Reading an Acidic Helix: A Worked Example in Nanobody Design

The most distinctive residue of this binding site is a glutamate on a helix of the target, an alphaproteobacterial acyl carrier protein. An aspartate lies close to it in the sequence, so this face of the helix offers negative charge beside a run of greasy side chains. Acyl carrier proteins are small helical proteins that carry growing fatty acid chains. The binder was a nanobody, a single antibody domain that makes contact through three loops, CDR1, CDR2 and CDR3. All structures and outcomes here were computed, not measured, and the predicted effects on binding may be mistaken.

Target, acyl carrier protein: MSSAVDNDLAEIVGLILGREIAPGADLVREDTPGWDSLKNLEIIFAVESAFAVSFTPDEMAAIRSLADIRAKLSPPDAS
Starting nanobody: QVQLQESGGGLVQAGGSLRLSCAVSGSGPRPYRMGWYRQAPGKQREFVASIRVRGLTEYRDSVKGRFTISRDNAKNTVYLQMNSLKPEDTAVYYCNAKILYLAGLPRIEEYWGQGTQVTVSS

The predicted pose of the binder on its target:
Amino acid sequence: MSSAVDNDLAEIVGLILGREIAPGADLVREDTPGWDSLKNLEIIFAVESAFAVSFTPDEMAAIRSLADIRAKLSPPDAS
Amino acid sequence: QVQLQESGGGLVQAGGSLRLSCAVSGSGPRPYRMGWYRQAPGKQREFVASIRVRGLTEYRDSVKGRFTISRDNAKNTVYLQMNSLKPEDTAVYYCNAKILYLAGLPRIEEYWGQGTQVTVSS
């Protein structure tokens, strides 16, 4: 996982949630006030646009944290 | 509309210095990331440096220690101080900005300047 991805993800999600997020820090939705259904969709769409990725409906339903988003951005078998 | 305008390029002898500027004009949110890329004839455009609104910076290894990126958020302007220039730094330098738009479906838009020539003679 590169520091550029961590930096961009923290900036994008921080702008959407209105809070500062340290690069590489994890943020879990159920522990994060303000990360409601609307913000969750905004984060997913912004990430898709920023990193040129697409989440399937199952992947979107499974996202619960920044770590889950990072896993999509840096898959273990980038085959 | 958002526009990027570079300035500060030119001809300099090896070992010299130049300072590039890139101003963002137009209405819109502040870019969350600004940076510089360069392209020499016959080569692919390559990353040089970037800076985020909180000041986090990244550099291409070959310029680290010689180039410094900085940002004036109030003016939406980014600067690239280039010291100890080498002939291999000769390229067209492009400013880049990434803006997050939240109105409607959130999206990232990427903007490029027209480029400024930097030529380093030996």

Residues are numbered sequentially along each chain. The glutamate is Glu11 of the target and the aspartate is Asp8. In the starting design, the binder's Tyr32 (CDR1) lay against Glu11, Ile12 and Leu15. From CDR2, Arg52 formed a salt bridge with Asp8, Arg54 formed one with Glu11, and Glu58 hydrogen-bonded to Asn7. From CDR3, Leu100 and Leu102 covered Ile16, while Leu105 and Pro106 met Phe45 in a second helical stretch of the target. Ile108 sat at the far edge, by Ser49 and Ala50. This design was the first reference.

1. The first mutant carried Ile108Val, in CDR3. Taken alone, the substitution was predicted to bind the target more tightly than the reference, and the mutant became the new reference. Ile108 had touched Ser49 and Ala50, and its backbone had hydrogen-bonded to Ser49. Val108 kept that backbone bond and the contact with Ala50. The shorter side chain perhaps fitted this edge more easily, though the contacts alone do not show it.

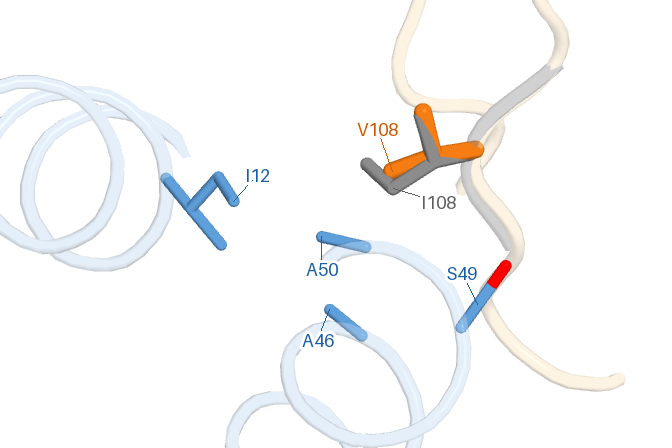
Close-up of Ile108Val near the target's Ile12, Ala46, Ser49 and Ala50, with the old side chain in gray, the new one in orange and the target's residues in blue. Only one of the repeated predictions is pictured each time, with dashes for its possible hydrogen bonds; the description keeps to bonds found in a majority of the models.

2. The next mutant carried Arg54Tyr, in CDR2. The effect of the substitution on binding was predicted to be detrimental, and the reference stayed as it was. Arg54 had formed a salt bridge with Glu11, lain against Glu20 and hydrogen-bonded through its side chain to the backbone of Ile21. Tyr54 touched Glu11, Arg19 and Glu20 and bonded to the backbone of Gly14, while the binder's Glu58 lost its contact with Ala4. The likely cost was the loss of a positive charge beside two glutamates.

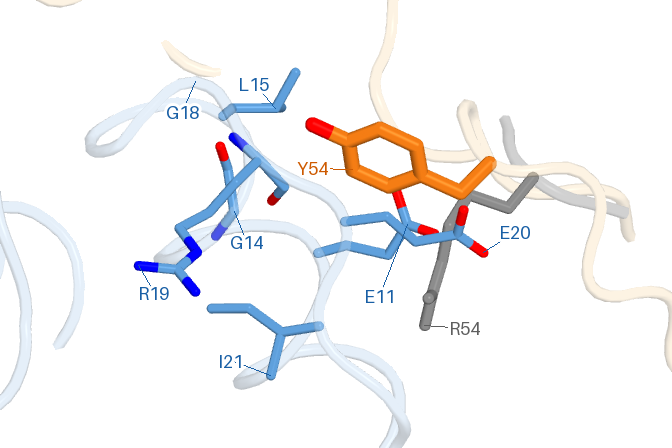
Close-up of Arg54Tyr with the target's Glu11, Gly14, Arg19, Glu20 and Ile21.

3. The next mutant carried Arg52Thr + Arg54Tyr, both in CDR2. Once the pair was introduced, the binder became, by prediction, a weaker one, and the reference was kept. Arg52 had touched Asn7 and Glu11 and formed a salt bridge with Asp8. Thr52 reached only Glu11, with a hydrogen bond, and Tyr54 lay against Glu11 and Glu20. The binder's Glu58 gained a hydrogen bond to Ser3. Two positive charges had gone from an acidic surface, which probably outweighed the new polar contacts, but the pair does not divide the loss between its members.

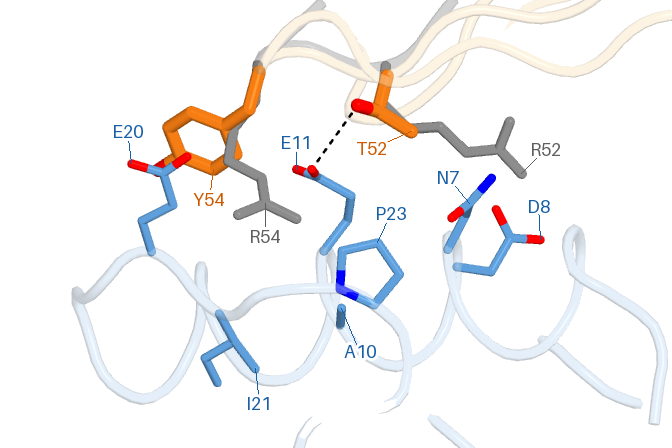
Close-up of Arg52Thr + Arg54Tyr with the target's Asn7, Asp8, Glu11 and Glu20.

4. The next mutant carried Leu100Ile + Leu105Pro, both in CDR3. Taken together, the substitutions were predicted to bind the target far less tightly than the reference, which was retained. Leu100 had covered Leu15 and Ile16, whereas Ile100 touched only Ile16. Leu105 had rested on Phe45, and Pro105 hardly reached it. The shared theme was lost hydrophobic contact, a plausible cause, although neither substitution was tested separately.

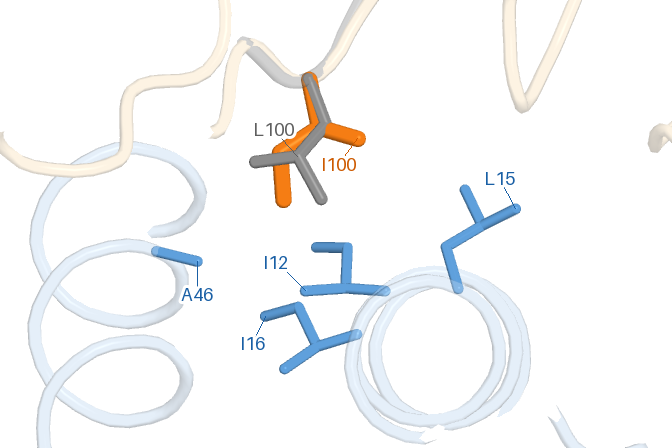
Close-up of Leu100Ile with the target's Ile12, Leu15, Ile16 and Ala46.

5. The next mutant carried Tyr32Gln, in CDR1. The effect of the substitution on binding was predicted to be strongly detrimental, and the reference did not change. Tyr32 had lain over Glu11, Ile12 and Leu15. The model could not place Gln32 reliably, so its new contacts cannot be described. Glutamine is polar and has no aromatic ring, which probably made it a poor cover for the hydrophobic part of this surface.

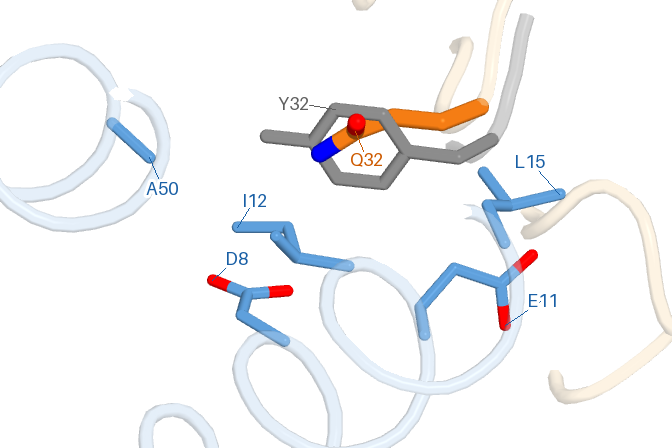
Close-up of Tyr32Gln with the target's Asp8, Glu11, Ile12 and Leu15.

6. The next mutant carried Leu56Ser + Glu58Val, both in CDR2. Once the pair was introduced, the binder became, by prediction, neither clearly tighter nor clearly weaker, and the reference was kept. Leu56 had touched Pro23, while Ser56 hydrogen-bonded to Asn7 instead. Glu58 had touched Ala4 and hydrogen-bonded to Asn7, and Val58 made little contact with Asn7. One bond to Asn7 had in effect replaced another, which may be why the balance held.

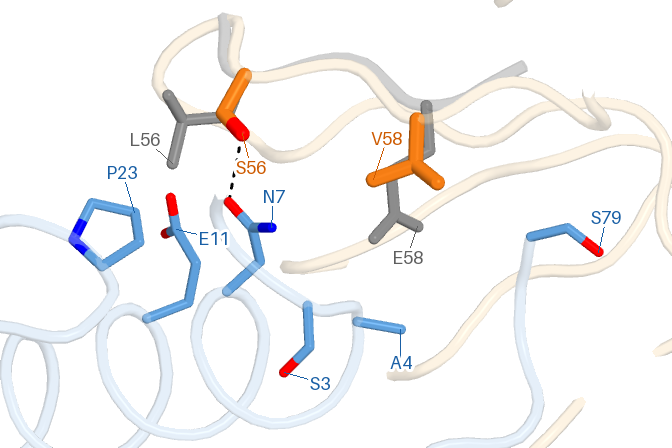
Close-up of Leu56Ser + Glu58Val with the target's Ala4, Asn7 and Pro23.

7. The next mutant carried Arg54Lys + Leu56Pro, both in CDR2. Taken together, the substitutions were predicted to bind the target more tightly than the reference, and the mutant became the new reference. Lys54 kept its contact with Glu20 but lost the salt bridge with Glu11 and the bond to the backbone of Ile21. Pro56 left Pro23 and came only marginally near Asn7. Elsewhere, the side chain of Arg52 gained a hydrogen bond to the backbone of Ala4, and Val108 touched Ser49. Lysine at least preserved the positive charge, but the direct contacts do not explain the gain, and the pair does not show which substitution mattered.

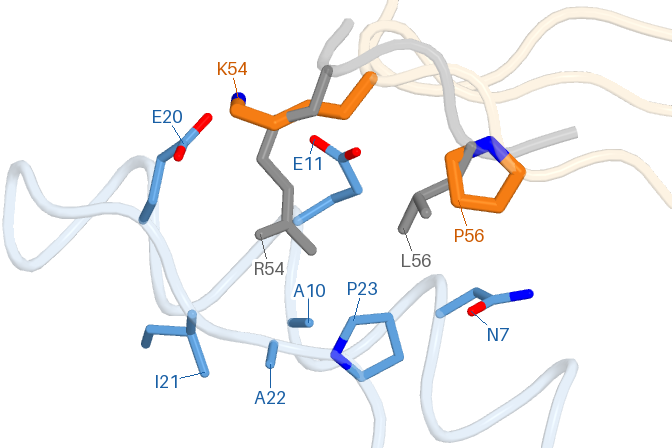
Close-up of Arg54Lys + Leu56Pro with the target's Asn7, Glu11, Glu20, Ile21 and Pro23.

8. The next mutant carried Tyr32Lys, in CDR1. The effect of the substitution on binding was predicted to be strongly detrimental, and the reference stood. In this reference Tyr32 lay against Asp8, Glu11 and Ile12. Lys32 had no dependable modelled position. A positive charge might have been expected to suit two acidic neighbors, yet it evidently did not make up, in the prediction, for the missing aromatic ring.

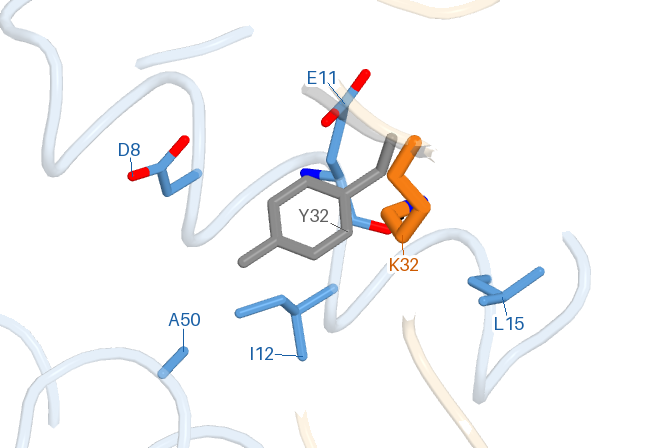
Close-up of Tyr32Lys with the target's Asp8, Glu11, Ile12 and Leu15.

9. The next mutant carried Val53Tyr + Val108Tyr, one in CDR2 and one in CDR3. Once the pair was introduced, the binder became, by prediction, a much weaker one, and the reference was kept. Val53 had only grazed Glu11, while Val108 had touched Ser49 and Ala50 and bonded to Ser49 through its backbone. Neither tyrosine could be placed with confidence. Both new side chains were much larger than valine, so crowding is a reasonable suspicion, but the blame cannot be assigned to either one.

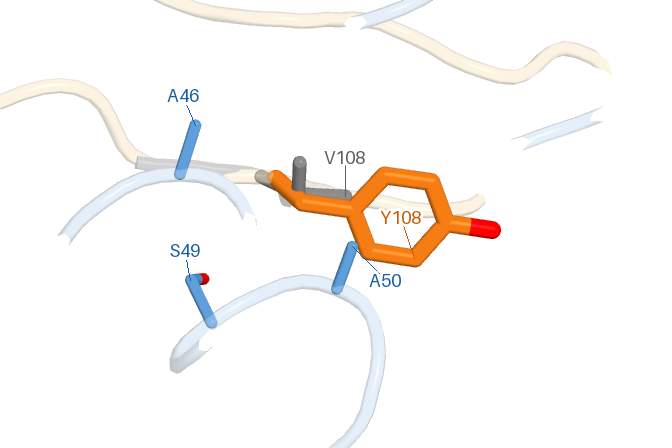
Close-up of Val108Tyr, from the Val53Tyr + Val108Tyr mutant, with the target's Ala46, Ser49 and Ala50.

10. The next mutant carried Tyr32Ile, in CDR1. Taken alone, the substitution was predicted to bind the target far less tightly than the reference, which was retained. Ile32 still touched Glu11 and Ile12 but no longer Asp8. Val108 gained a contact with Ile12. In CDR2, Arg52 lost its contact with Glu11, and both Arg52 and Glu58 lost their side-chain hydrogen bonds to the backbone of Ala4. Greasiness without an aromatic ring was apparently not enough at this position.

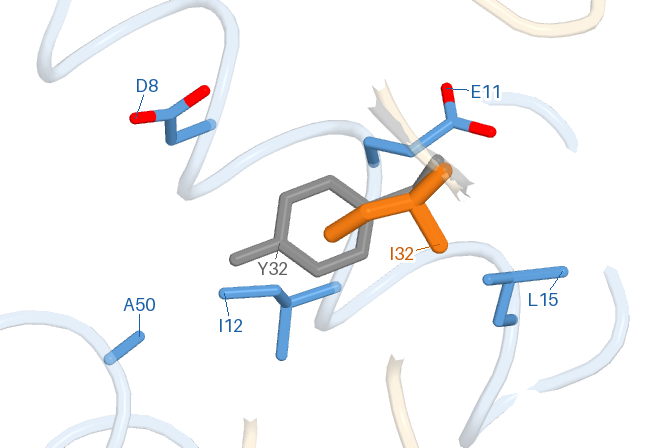
Close-up of Tyr32Ile with the target's Asp8, Glu11, Ile12 and Leu15.

11. The next mutant carried Pro106Asp, in CDR3. The effect of the substitution on binding was predicted to be strongly detrimental, and the reference did not change. Pro106 had rested on Glu42, Phe45 and Ala46. Asp106 kept only Glu42 among these side-chain contacts, placing like charges close together, although its backbone bonded to that of Ala46. Lys54 gained a salt bridge with Glu20 and Val108 touched Ile12, while Arg52 and Glu58 lost their bonds to the backbone of Ala4, and Arg52 its contact with Glu11. Repulsion between the two acids probably contributed.

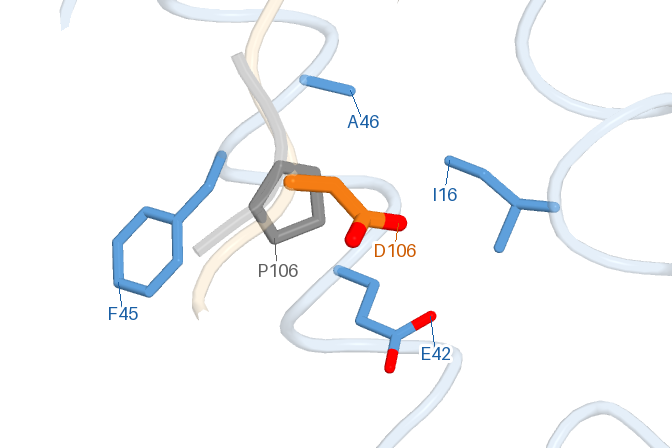
Close-up of Pro106Asp with the target's Ile16, Glu42, Phe45 and Ala46.

12. The next mutant carried Val53Ala + Arg107Lys, one in CDR2 and one in CDR3. Once the pair was introduced, the binder became, by prediction, a tighter one, and the mutant became the new reference. Val53 had only grazed Glu11, but Ala53 hydrogen-bonded to it through its backbone. Residue 107 stayed at the margin of Ser49 before and after. Lys54 gained a contact with Glu11, and Pro56 one with Asn7. The smaller side chain at 53 may have let the loop come closer, though the two substitutions were not separated.

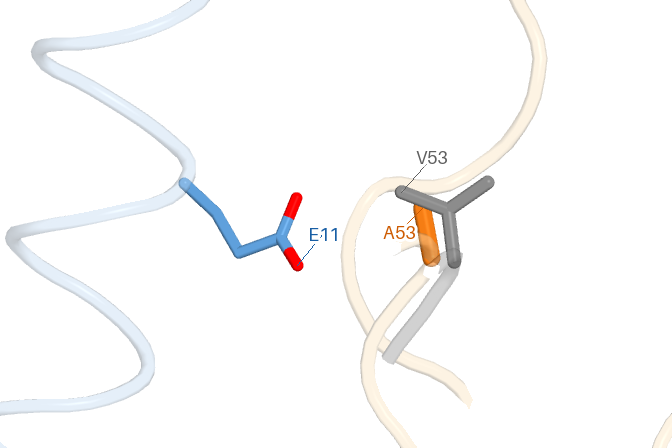
Close-up of Val53Ala, from the Val53Ala + Arg107Lys mutant, with the target's Glu11.

13. The next mutant carried Tyr32Phe + Glu58Asn, in CDR1 and CDR2. Taken together, the substitutions were predicted to bind the target far less tightly than the reference, which was retained. Phe32 kept Asp8, Glu11 and Ile12 and added Leu15. Asn58, however, only skirted Asn7, where Glu58 had bonded to Asn7 and to the backbone of Ala4. Arg52 lost its salt bridge with Asp8 and its bond to the backbone of Ala4, and Ala53 lost its backbone bond to Glu11. Lys98 gained a salt bridge with Asp8, and Val108 a contact with Ile12. The weakening perhaps reflected the polar bonds lost across CDR2; the pair leaves open how much the missing tyrosine hydroxyl mattered.

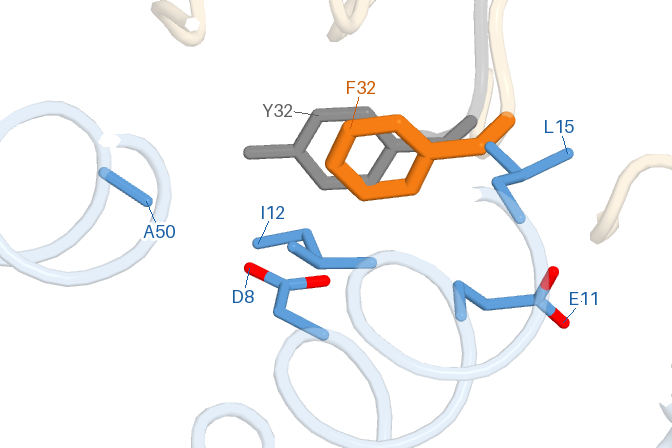
Close-up of Tyr32Phe, from the Tyr32Phe + Glu58Asn mutant, with the target's Asp8, Glu11, Ile12 and Leu15.

14. The next mutant carried Tyr32Thr + Arg33Lys, both in CDR1. The effect of the pair on binding was predicted to be strongly detrimental, and the reference stood. Thr32 touched Glu11 and Leu15 but lost Asp8 and Ile12. Lys33 kept the salt bridge that Arg33 had formed with Asp8. Lys54 lost its contact with Glu20, and Glu58 its hydrogen bonds to Asn7 and the backbone of Ala4. With the charge at 33 preserved, the small, non-aromatic threonine was the likelier source of trouble, though this remains an inference.

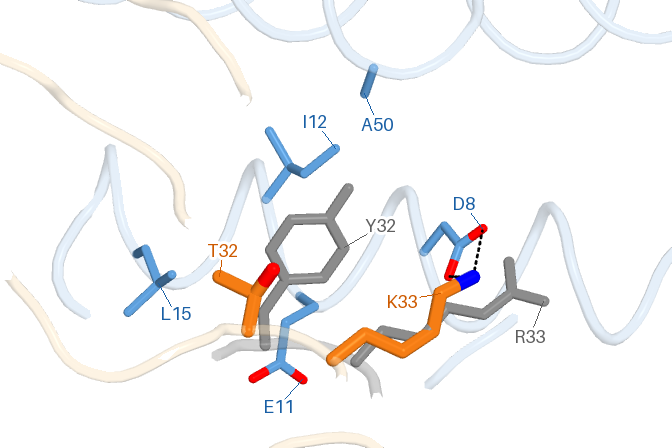
Close-up of Tyr32Thr + Arg33Lys with the target's Asp8, Glu11, Ile12 and Leu15.

15. The next mutant carried Arg52Ile, in CDR2. Once the substitution was introduced, the binder became, by prediction, a much weaker one, and the reference was kept. Arg52 had formed a salt bridge with Asp8, bonded to the backbone of Ala4 and touched Asn7 and Glu11. Ile52 had no trustworthy modelled position. Isoleucine carries no charge and cannot form a salt bridge, which probably accounts for much of the predicted loss.

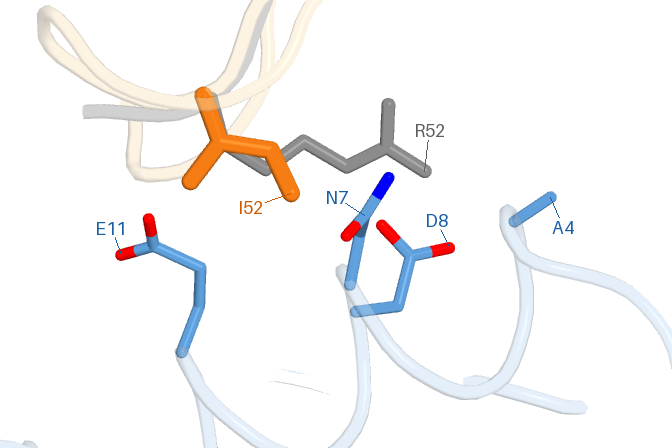
Close-up of Arg52Ile, laid onto the earlier design's pose, with the target's Ala4, Asn7, Asp8 and Glu11.

16. The next mutant carried Leu102Ile + Val108Phe, both in CDR3. Taken together, the substitutions were predicted to bind the target far less tightly than the reference, which was retained. Leu102 had covered Ile16, and Val108 had touched Ser49 and Ala50 while its backbone bonded to Ser49. Neither replacement could be positioned reliably. The bulk of phenylalanine at the edge is one possible cause, but the pair cannot separate it from the change at 102.

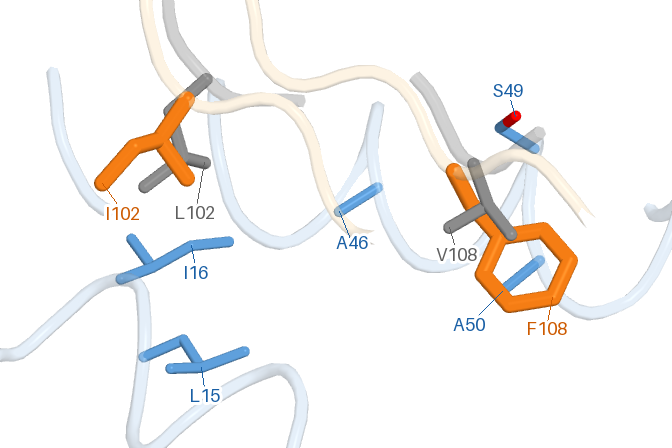
Close-up of Leu102Ile + Val108Phe with the target's Ile16, Ala46, Ser49 and Ala50.

17. The next mutant carried Ala53Phe + Pro56Phe, both in CDR2. The effect of the pair on binding was predicted to be detrimental, and the reference did not change. Phe53 only brushed Glu11 and lost the backbone hydrogen bond that Ala53 had made there. Phe56 exchanged Asn7 for Pro23. The added aromatic surface evidently did not repay what was lost, perhaps because the bulk at 53 disturbed the close approach to Glu11.

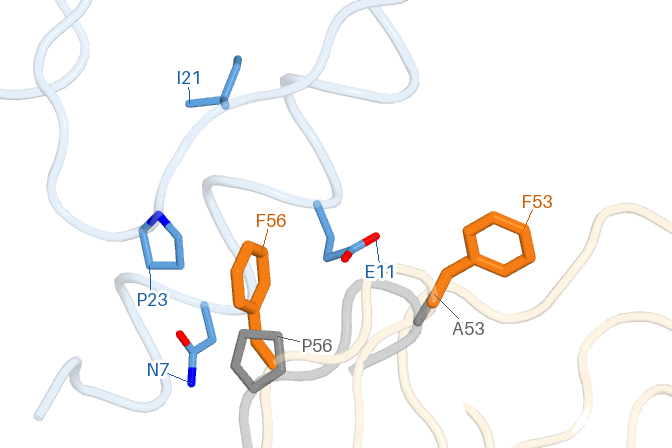
Close-up of Ala53Phe + Pro56Phe with the target's Asn7, Glu11, Ile21 and Pro23.

18. The next mutant carried Val108Trp, in CDR3. Once the substitution was introduced, the binder became, by prediction, a much weaker one, and the reference was kept. Trp108 retained Ser49, Ala50 and the backbone bond, and even added Ile12. Yet Tyr32 left Asp8 and Ile12 for Leu15, Arg33 exchanged its salt bridge with Asp8 for one with Glu11, and Arg52 gained a salt bridge with Glu11. The large side chain probably forced neighbors to rearrange, so extra contact at the edge came at a price.

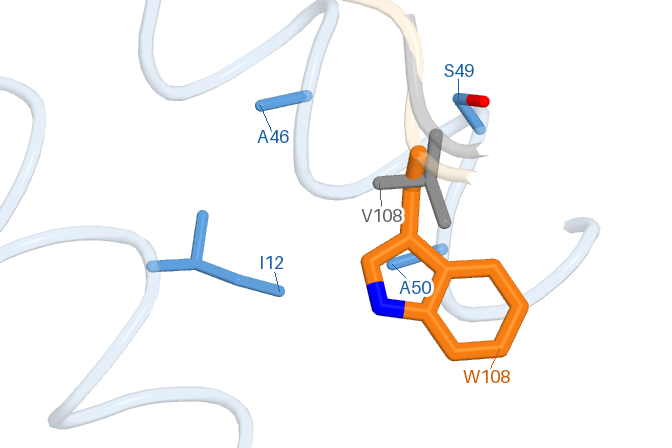
Close-up of Val108Trp with the target's Ile12, Ala46, Ser49 and Ala50.

The best design overall was therefore the mutant that introduced Val53Ala + Arg107Lys, on top of Ile108Val and Arg54Lys + Leu56Pro. It was predicted to bind far more tightly than the starting nanobody.

Final nanobody: QVQLQESGGGLVQAGGSLRLSCAVSGSGPRPYRMGWYRQAPGKQREFVASIRAKGPTEYRDSVKGRFTISRDNAKNTVYLQMNSLKPEDTAVYYCNAKILYLAGLPKVEEYWGQGTQVTVSS

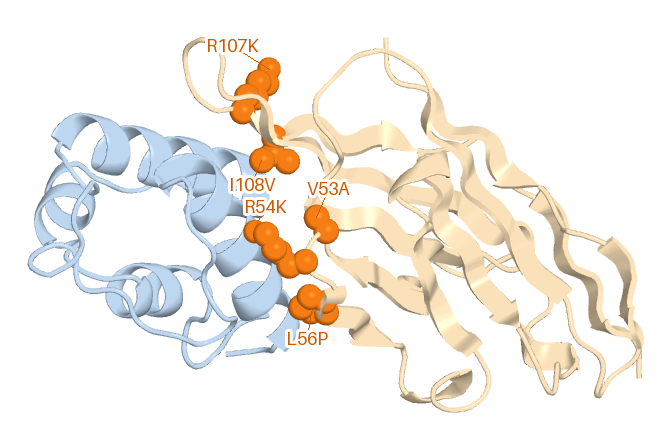
The whole final complex, with the target in pale blue, the binder in pale orange and the side chains that differ from the start shown as orange spheres.

What, then, does this target want from a binder? The predictions favor a tyrosine at 32, set against Asp8, Glu11 and Ile12. Glutamine, lysine and isoleucine each fared far worse there alone, as did threonine and phenylalanine in company with other changes. They favor positive charge facing the acidic helix: arginine at 52, where isoleucine alone was far worse, and arginine or lysine at 54, where tyrosine alone was worse. Arg33, by Asp8, fits the same pattern, but was never tested by removing its charge.

Along CDR3, they favor leucines at 100, 102 and 105 over Leu15, Ile16 and Phe45, though the evidence comes only from paired substitutions. Proline at 106 suits the surface around Phe45, and an acid there, beside Glu42, is best avoided. At 108, a small valine by Ser49 and Ala50 is favored over isoleucine and, much more strongly, over tryptophan; tyrosine and phenylalanine also failed there, but only in pairs. A small residue at 53 seems to suit the backbone bond to Glu11, again on paired evidence.

Positions 56 and 58 call for more caution. Proline at 56 came in with a favorable pair, and Glu58 makes good polar contacts with Ala4 and Asn7, yet replacing Leu56 and Glu58 together in an earlier reference made little predicted difference. The broad lesson is to match charge along the acidic helix, keep the aromatic ring and the leucines over its greasy side, and avoid bulk at the edge by Ser49.